The surface this binder covers is a patch of beta strands and neighbouring loops on a DUF6916 domain-containing protein from Xanthomonadales. The binder, a helical miniprotein of 79 residues, lies against it mainly with its second helix.

Target sequence: MNIAIHEISADTFANLGDGTIDIARADGSRLSLRLHGVSPLGAHGPRPVPPFSAILIAPDGTQLAQGVYALEHPTLGQLELFLVPIAPKDGQPAYEIVFN

Starting binder: MSPEDLLTDDQREHLRRAFEALRMIRNSGNELLINQLIHAAVRAVSSLEDDDIVEEILKRNGATEKEIERFWEIWYAER

Predicted starting complex, target first:
């Protein structure tokens, strides 16, 4: 069952267990990302839920292009979200997902 | 001269990818993904100072009237 993605909030991400989120994509493999943190993106945006970004870190050597990926987590189910590569965090590859 | 010549190569590629994805999914009903893609376009052209140039870039990339309205909403929310 799909989760209502317009209702996803910063609190949703704060409660993702150990913070591990999987991508089932690319060459058929699975890639596990870890939630690094969430940050507000201002007071208002197109959704009634305040906009925020989630920063995910990936294993060393990961190179994901900007694009739409299928993310999976037991709490969220499967969501199609737009990932943007950003500067590494603590020397690890990092990606941003904006929830606006 | 194309208004996109005012962008770096990276900015143009980010813009191209955002609009390519947007055109594929704009009728899907996935409003969060639409917002994410428009936001990527906002960031790709955020260095430009002339709103008319920015709007021409959006039109050349096939943005609909609703997407242009959403673009400016996001643009001003981040300023």
């Amino acid at each position: 069952m799909n989760i209502a993605i317009h209702e996803i909030s910063a609190d949703t991400f704060a409660n993702l267990g150990d913070g591990t989120i999987d991508i089932a994509r690319a060459d058929g493999s699975r890639l596990s990302l870890r939630l690094h943190g969430v940050s507000p993106l201002g007071a208002h945006g197109p959704r009634p839920v305040p906009p925020f970004s989630a920063i995910l870190i990936a294993p060393d050597g990961t190179q994901l292009a900007q694009g739409v990926y299928a993310l999976e987590h037991p709490t969220l189910g499967q969501l199609e979200l737009f990932l943007v590569p950003i500067a590494p965090k603590d020397g690890q590859p990092a990606y941003e997902i904006v929830f606006n | 001269m194309s208004p996109e010549d005012l962008l770096t190569d990276d900015q143009r590629e980010h813009l191209r990818r955002a609009f390519e994805a947007l055109r594929m999914i704009r009728n899907s009903g996935n409003e969060l993904l639409i917002n994410q893609l428009i936001h990527a376009a906002v960031r790709a052209v955020s260095s430009l100072e002339d709103d008319d140039i920015v709007e021409e870039i959006l039109k050349r990339n096939g943005a609909t009237e609703k997407e242009i309205e959403r673009f400016w909403e996001i643009w001003y929310a981040e300023r």

Every structure here is computed, and every verdict on binding is inferred from those structures, with nothing measured. Each candidate makes a few changes to the working design, the best binder so far, and is compared with it.

The first candidate has glutamate in place of Arg17, valine in place of Leu37 and lysine in place of Arg43. On the target, Arg17 grazes Gln66, Leu37 rests on Phe82 and Arg43 forms a salt bridge with Glu96. Predicted binding after these changes: improved, so all are carried forward. Glu17 hydrogen-bonds to target Gln66, Val37 stays on Phe82, and binder Ala21 and Leu33 gain contacts with Phe82 and Glu80 respectively. Closer seating may outweigh the salt bridge that Lys43 gives up.

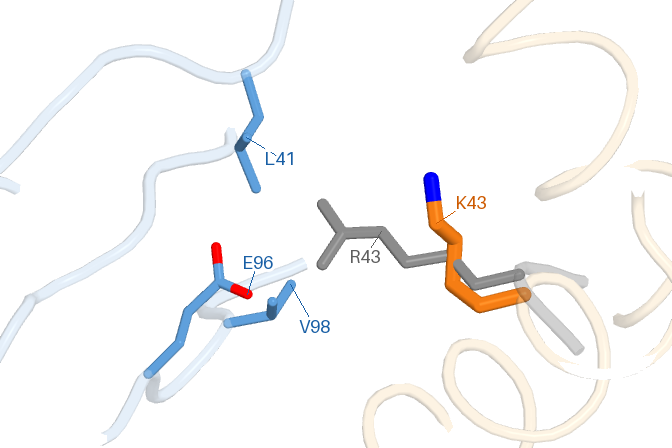
Lysine in place of Arg43 near target Leu41, Glu96 and Val98, with the old side chain gray, the new one orange and target residues blue. Throughout, dashed lines are the polar contacts of just the one model drawn; the text counts only contacts that most of the models share.

Next come glutamine in place of Ala21, which sits against target Phe82, and lysine in place of Arg70, which lies on target Pro46. Next to the working design, this variant is predicted to bind worse. Gln21 also reaches target Val68, but Lys70 nearly leaves Pro46. That loss, or a polar amide on a hydrophobic patch, could be the cost.

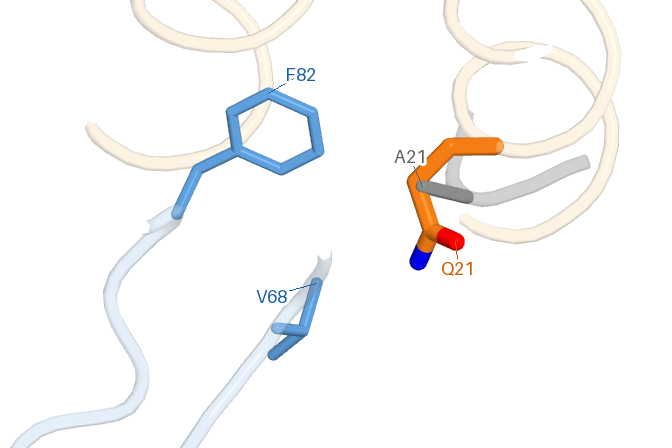
Glutamine in place of Ala21, with target Val68 and Phe82.

Now take lysine in place of His14, which skims target Gln66, and arginine in place of Lys43, which has no stable partner. In a word, the prediction is better, and both changes are kept. Lys14 lies against Gln66 and hydrogen-bonds to it through its own backbone, while Arg43 restores the bridge to target Glu96. Either may help.

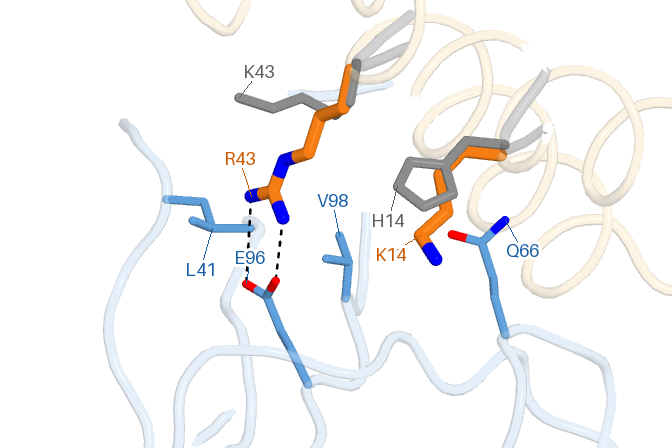
Lysine in place of His14 and arginine in place of Lys43, with target Gln66 and Glu96.

Another candidate puts aspartate in place of both Glu17 and Ala18, and tryptophan in place of Arg43. Glu17 hydrogen-bonds to target Gln66, Ala18 brushes it, and Arg43 pairs with Glu96. With these changes, the modelled binder appears to bind far less tightly. Asp18 takes over the Gln66 bond and Trp43 lies on target Glu96 and Val98, but the charge pair is gone and binder Asn35 loses contacts. The new packing seems poor compensation.

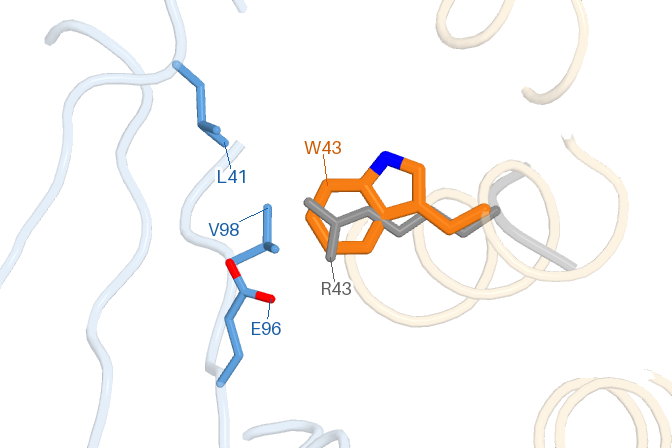
Tryptophan in place of Arg43, with target Leu41, Glu96 and Val98.

Consider serine in place of Leu33, glutamate in place of Asn35 and methionine in place of Arg43. On the target, Leu33 nestles among Val68, Glu80, Leu81 and Phe82, Asn35 touches Pro46 and hydrogen-bonds to Asn100, and Arg43 bridges to Glu96. Predicted binding: sharply reduced. No reliable arrangement emerges, plausibly because hydrophobic, hydrogen-bonding and charged contacts are disturbed together.

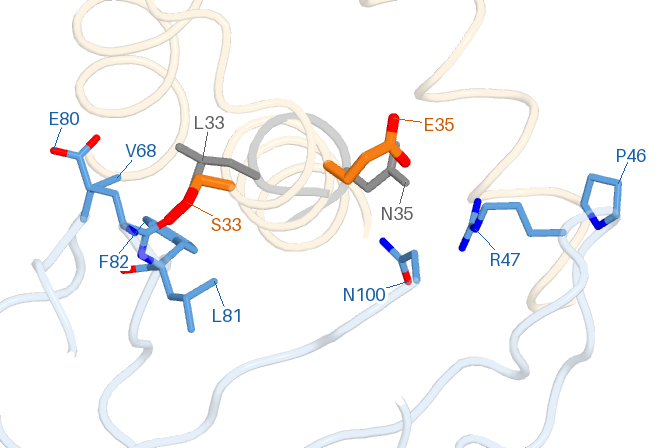
Serine in place of Leu33 and glutamate in place of Asn35, with target Pro46, Val68, Phe82 and Asn100.

Tyrosine in place of Glu17, the partner of target Gln66, comes with valine in place of Leu33, from the patch around target Val68. Against the working design, the variant is expected to bind far worse. Tyr17 covers target Ala65 and Gln66, but Val33 hardly reaches the patch, and binder Asn35 loosens from Asn100. Valine is probably too short, although hydrophobic.

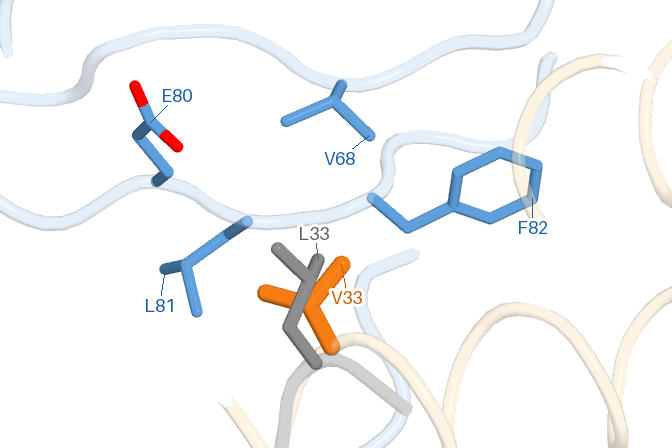
Valine in place of Leu33, with target Val68, Glu80, Leu81 and Phe82.

The next candidate has isoleucine in place of His39, arginine in place of Glu73 and glycine in place of Tyr76. His39 touches target Val98, Glu73 touches Pro46, and Tyr76 has no regular partner. The forecast, in a word: worse. Ile39 meets target Asn100 instead, Arg73 and Gly76 hold nothing, and binder Asn35 loses its bonds to Asn100. Glycine may also destabilize the fourth helix.

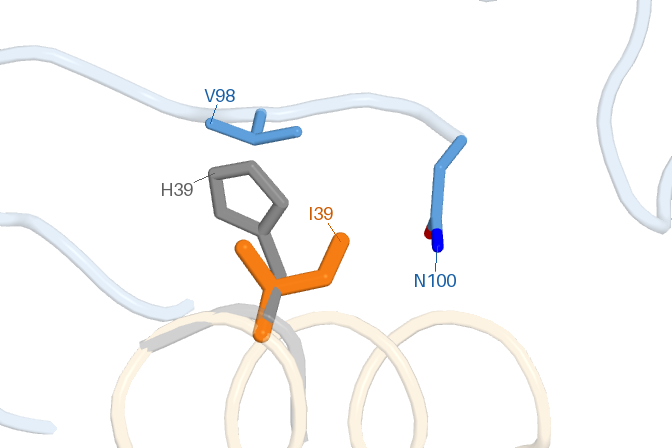
Isoleucine in place of His39, with target Val98 and Asn100.

Then come asparagine in place of Glu17, leucine in place of Glu73 and tryptophan in place of Ile74. Glu17 bonds to target Gln66, and the other two lie on Pro46. The binder appears to bind about as tightly in the model, and the working design stands. Asn17 bonds to the side chain and backbone of Gln66, and Trp74 spreads over target Gly45, Pro46, Pro51 and Asn100. Binder positions 35, 70 and 73 leave Pro46, however, so gains and losses may cancel.

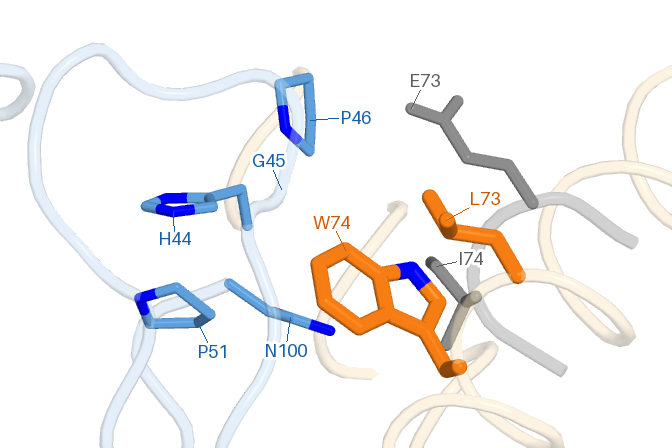
Tryptophan in place of Ile74 and leucine in place of Glu73, with target Gly45, Pro46 and Pro51.

Lysine in place of Gln36 is paired with leucine in place of Glu73, a neighbour of target Pro46. Gln36 lies against target Leu81 and Phe82 and hydrogen-bonds to the backbones of Phe82 and Val98. Computed binding: greatly reduced. Lys36 bonds to Val98 and Asn100 but loses Phe82, Leu73 is idle, and the binder shifts. An amide both donates and accepts hydrogen bonds, whereas lysine's tip only donates, which may explain the slip.

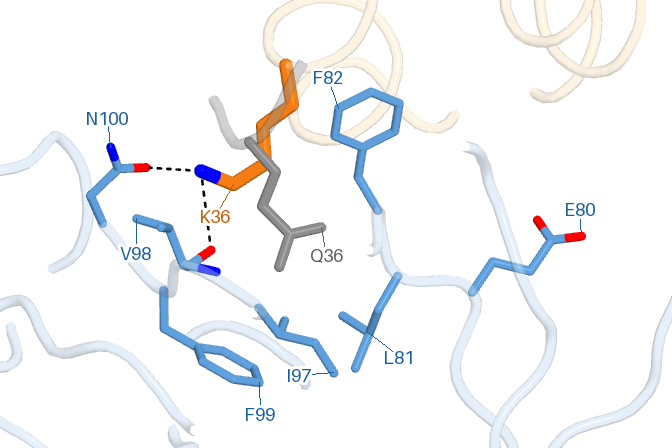
Lysine in place of Gln36, with target Phe82, Val98 and Asn100.

Now phenylalanine goes in place of both Leu32, which sits among target Ile5, Arg47 and Phe99, and Arg43, the partner of Glu96. Compared with the working design, this variant is predicted to bind much worse. Phe32 adds target Leu81, but Phe43 finds no partner and binder Lys14, Asn35 and Glu73 lose contacts. The missing bridge or the bulkier ring could be responsible.

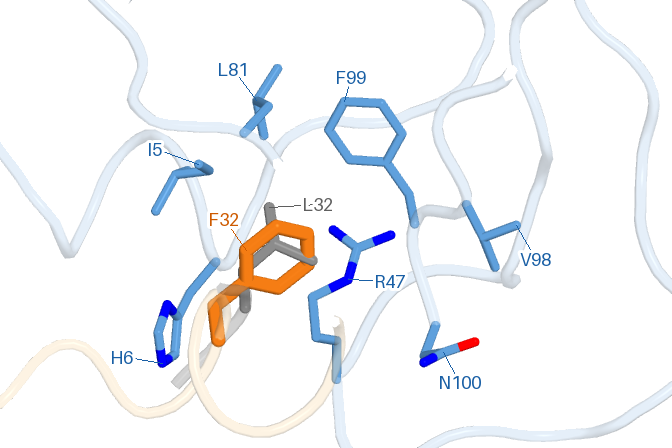
Phenylalanine in place of Leu32, with target Ile5, Arg47, Leu81 and Phe99.

Take glutamate in place of Leu32, phenylalanine in place of Leu33 and methionine in place of Arg43. These residues hold target Ile5 and Phe99, the Val68 patch and Glu96, respectively. Summed up, the prediction is far worse. The model cannot place the binder with confidence. Burying a charge, crowding the patch and removing the bridge are all possible causes.

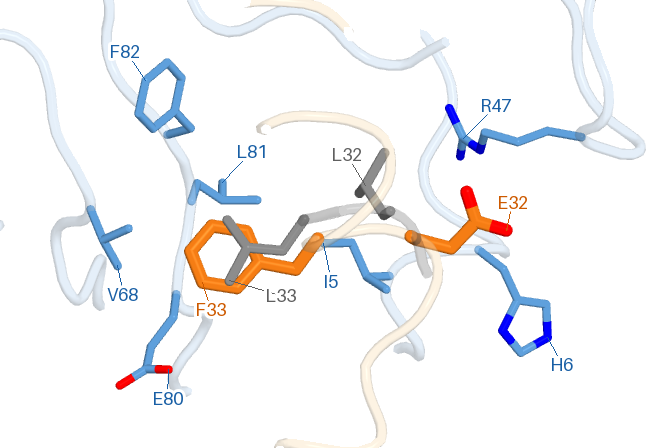
Glutamate in place of Leu32 and phenylalanine in place of Leu33, with target Ile5, Arg47, Val68 and Phe82.

Lysine in place of Glu17, which bonds to target Gln66, accompanies tyrosine in place of Gln36, which links the backbones of target Phe82 and Val98. The binder is expected to bind far less tightly. Its position becomes uncertain, perhaps because a rigid ring cannot reproduce glutamine's bonds in that space.

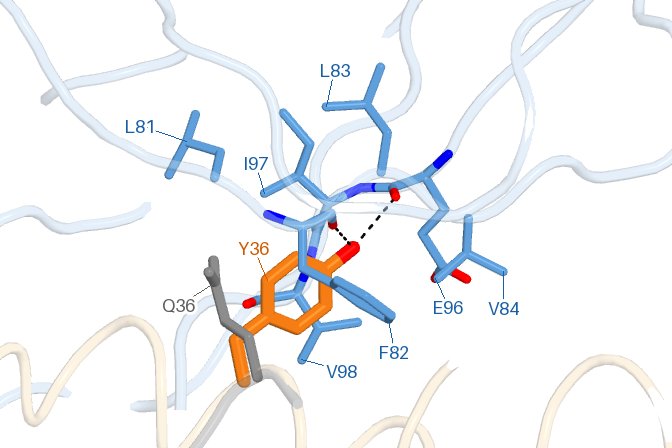
Tyrosine in place of Gln36, with target Leu81, Phe82 and Val98.

Another candidate has leucine in place of Lys14, which lies against and bonds to target Gln66, and serine in place of Ala18, which grazes it. Predicted binding: reduced. Leu14 still touches Gln66 but loses the backbone hydrogen bond, and Ser18 makes no lasting contact. The first helix may sit less well on this polar edge.

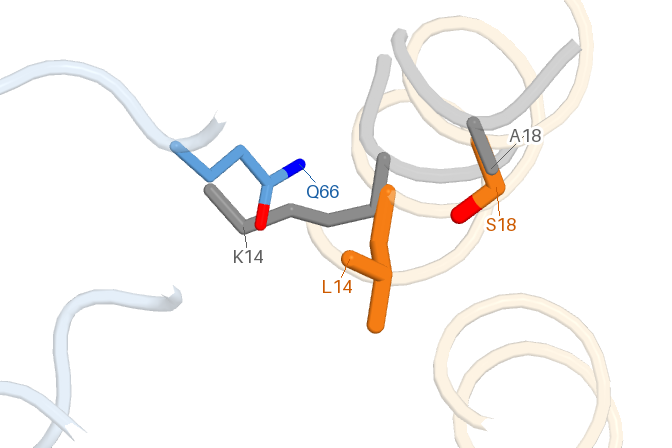
Leucine in place of Lys14 and serine in place of Ala18, with target Gln66.

Here glutamine goes in place of both Glu17, bonded to target Gln66, and Leu32, set among Ile5, Arg47 and Phe99. Beside the working design, the modelled variant binds worse. Gln17 merely touches Gln66, Gln32 bonds to target Arg47 but leaves Phe99, and binder Asn35 loses contacts. The new hydrogen bond probably cannot repay the lost hydrophobic packing.

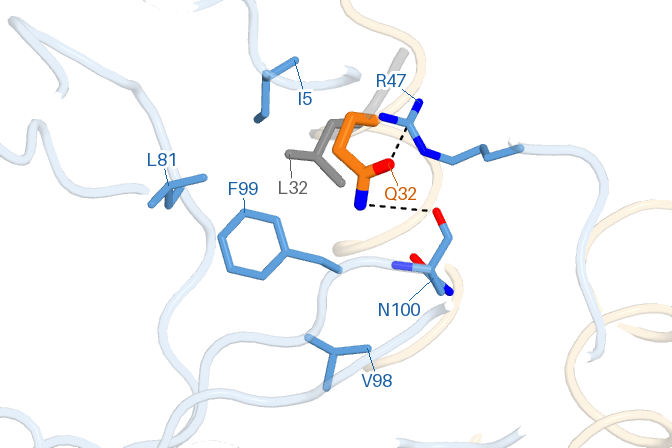
Glutamine in place of Leu32, with target Ile5, Arg47 and Phe99.

Next are threonine in place of Lys14, lysine in place of Leu33 and aspartate in place of Glu73, residues that meet target Gln66, the Val68 patch and Pro46, respectively. In short, the prediction is much worse. No dependable complex results. A charge on that largely hydrophobic patch is the likeliest culprit, though it is not isolated.

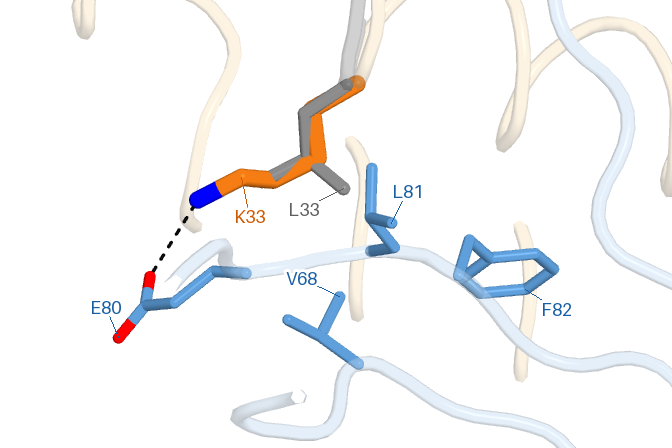
Lysine in place of Leu33, with target Val68, Glu80, Leu81 and Phe82.

Asparagine in place of Gln36, bonded to the backbones of target Phe82 and Val98, comes with aspartate in place of Ala40, which rests on Phe82. The computed binder appears to bind much less tightly. Asn36 keeps only the Val98 bond, suggesting that an amide needs glutamine's reach here. Asp40 presses a charge against the Phe82 ring, probably a further cost.

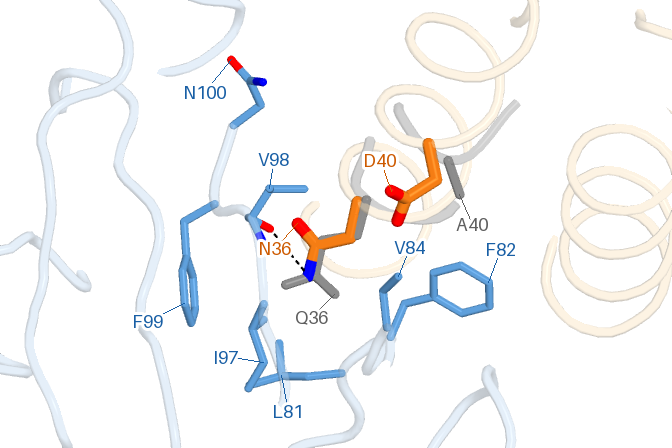
Asparagine in place of Gln36 and aspartate in place of Ala40, with target Phe82 and Val98.

Consider arginine in place of Glu17, which hydrogen-bonds to target Gln66, and lysine in place of Arg23, which has no consistent target contact. Predicted binding: improved, and both changes join the working design. Arg17, the starting residue, now lies across target Ala65 and Gln66, and binder Lys14 bonds to the backbone of target Pro85. Lys23 stays clear of the target. The Pro85 bond also appears in poorer candidates, so the contacts do not fully explain the gain.

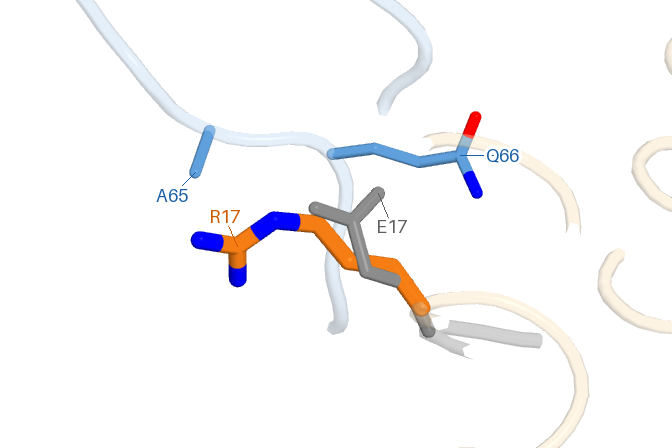
Arginine in place of Glu17, with target Ala65 and Gln66.

The next candidate puts phenylalanine in place of both Asn35 and Ile74, and arginine in place of Glu73. All three touch target Pro46, and Asn35 also bonds to Asn100. Next to the working design, it is predicted to bind worse. Both rings lie on Pro46 and Asn100, but position 35 loses its hydrogen bonds and Arg73 holds nothing. Aromatic bulk seems a poor substitute for those bonds.

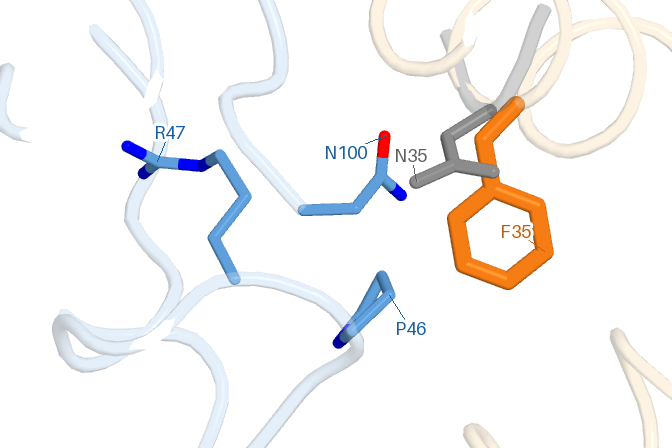
Phenylalanine in place of Asn35, with target Pro46, Arg47 and Asn100.

Valine in place of Asn30, a loop residue just brushing target Glu80, is combined with tyrosine in place of Val37, which rests on Phe82. Put briefly, the prediction is far worse. The model settles on no trustworthy placement. Tyrosine may crowd Phe82, or valine may resist a loop shape that asparagine allows.

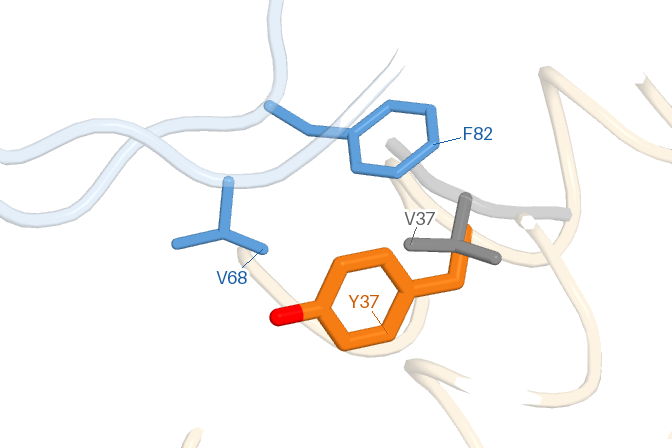
Tyrosine in place of Val37, with target Val68 and Phe82.

The best design overall differs from the start by lysine in place of His14, lysine in place of Arg23 and valine in place of Leu37. It is predicted to bind far better than the start, with a confidently modelled interface.

Final binder: MSPEDLLTDDQREKLRRAFEALKMIRNSGNELLINQVIHAAVRAVSSLEDDDIVEEILKRNGATEKEIERFWEIWYAER

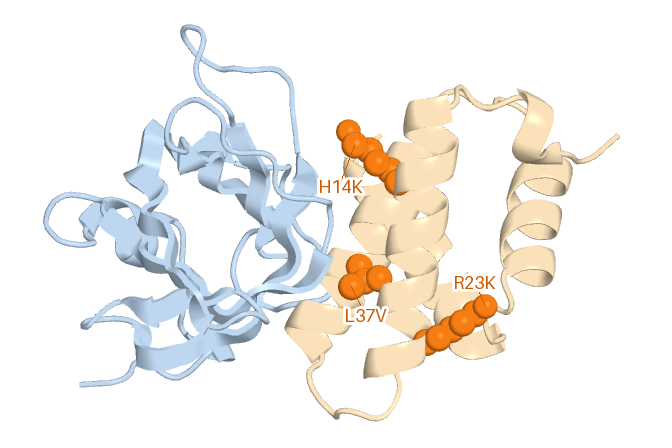
The final complex, with the target pale blue, the binder pale orange and side chains that differ from the start as orange spheres.

Because changes come in groups, the lessons for single positions are inferences. The predictions favor leucine at binder positions 32 and 33, covering target Ile5 and Phe99 on one side and Val68, Leu81 and Phe82 on the other. They favor compact nonpolar residues around Phe82, namely Ala21, Val37 and Ala40. Binder Gln36 supplies an amide long enough to link the backbones of target Phe82 and Val98, Asn35 bonds to target Asn100, and His39 rests on Val98.

At the edges, the predictions favor binder Arg43 opposite target Glu96, Lys14 and Arg17 beside Gln66, and Arg70, Glu73 and Ile74 around Pro46, though positions 17, 73 and 74 show some latitude. They disfavor charged or polar side chains on the hydrophobic patches, shorter residues at 33 and 36, and aromatic rings along the second helix, even where a ring adds contacts.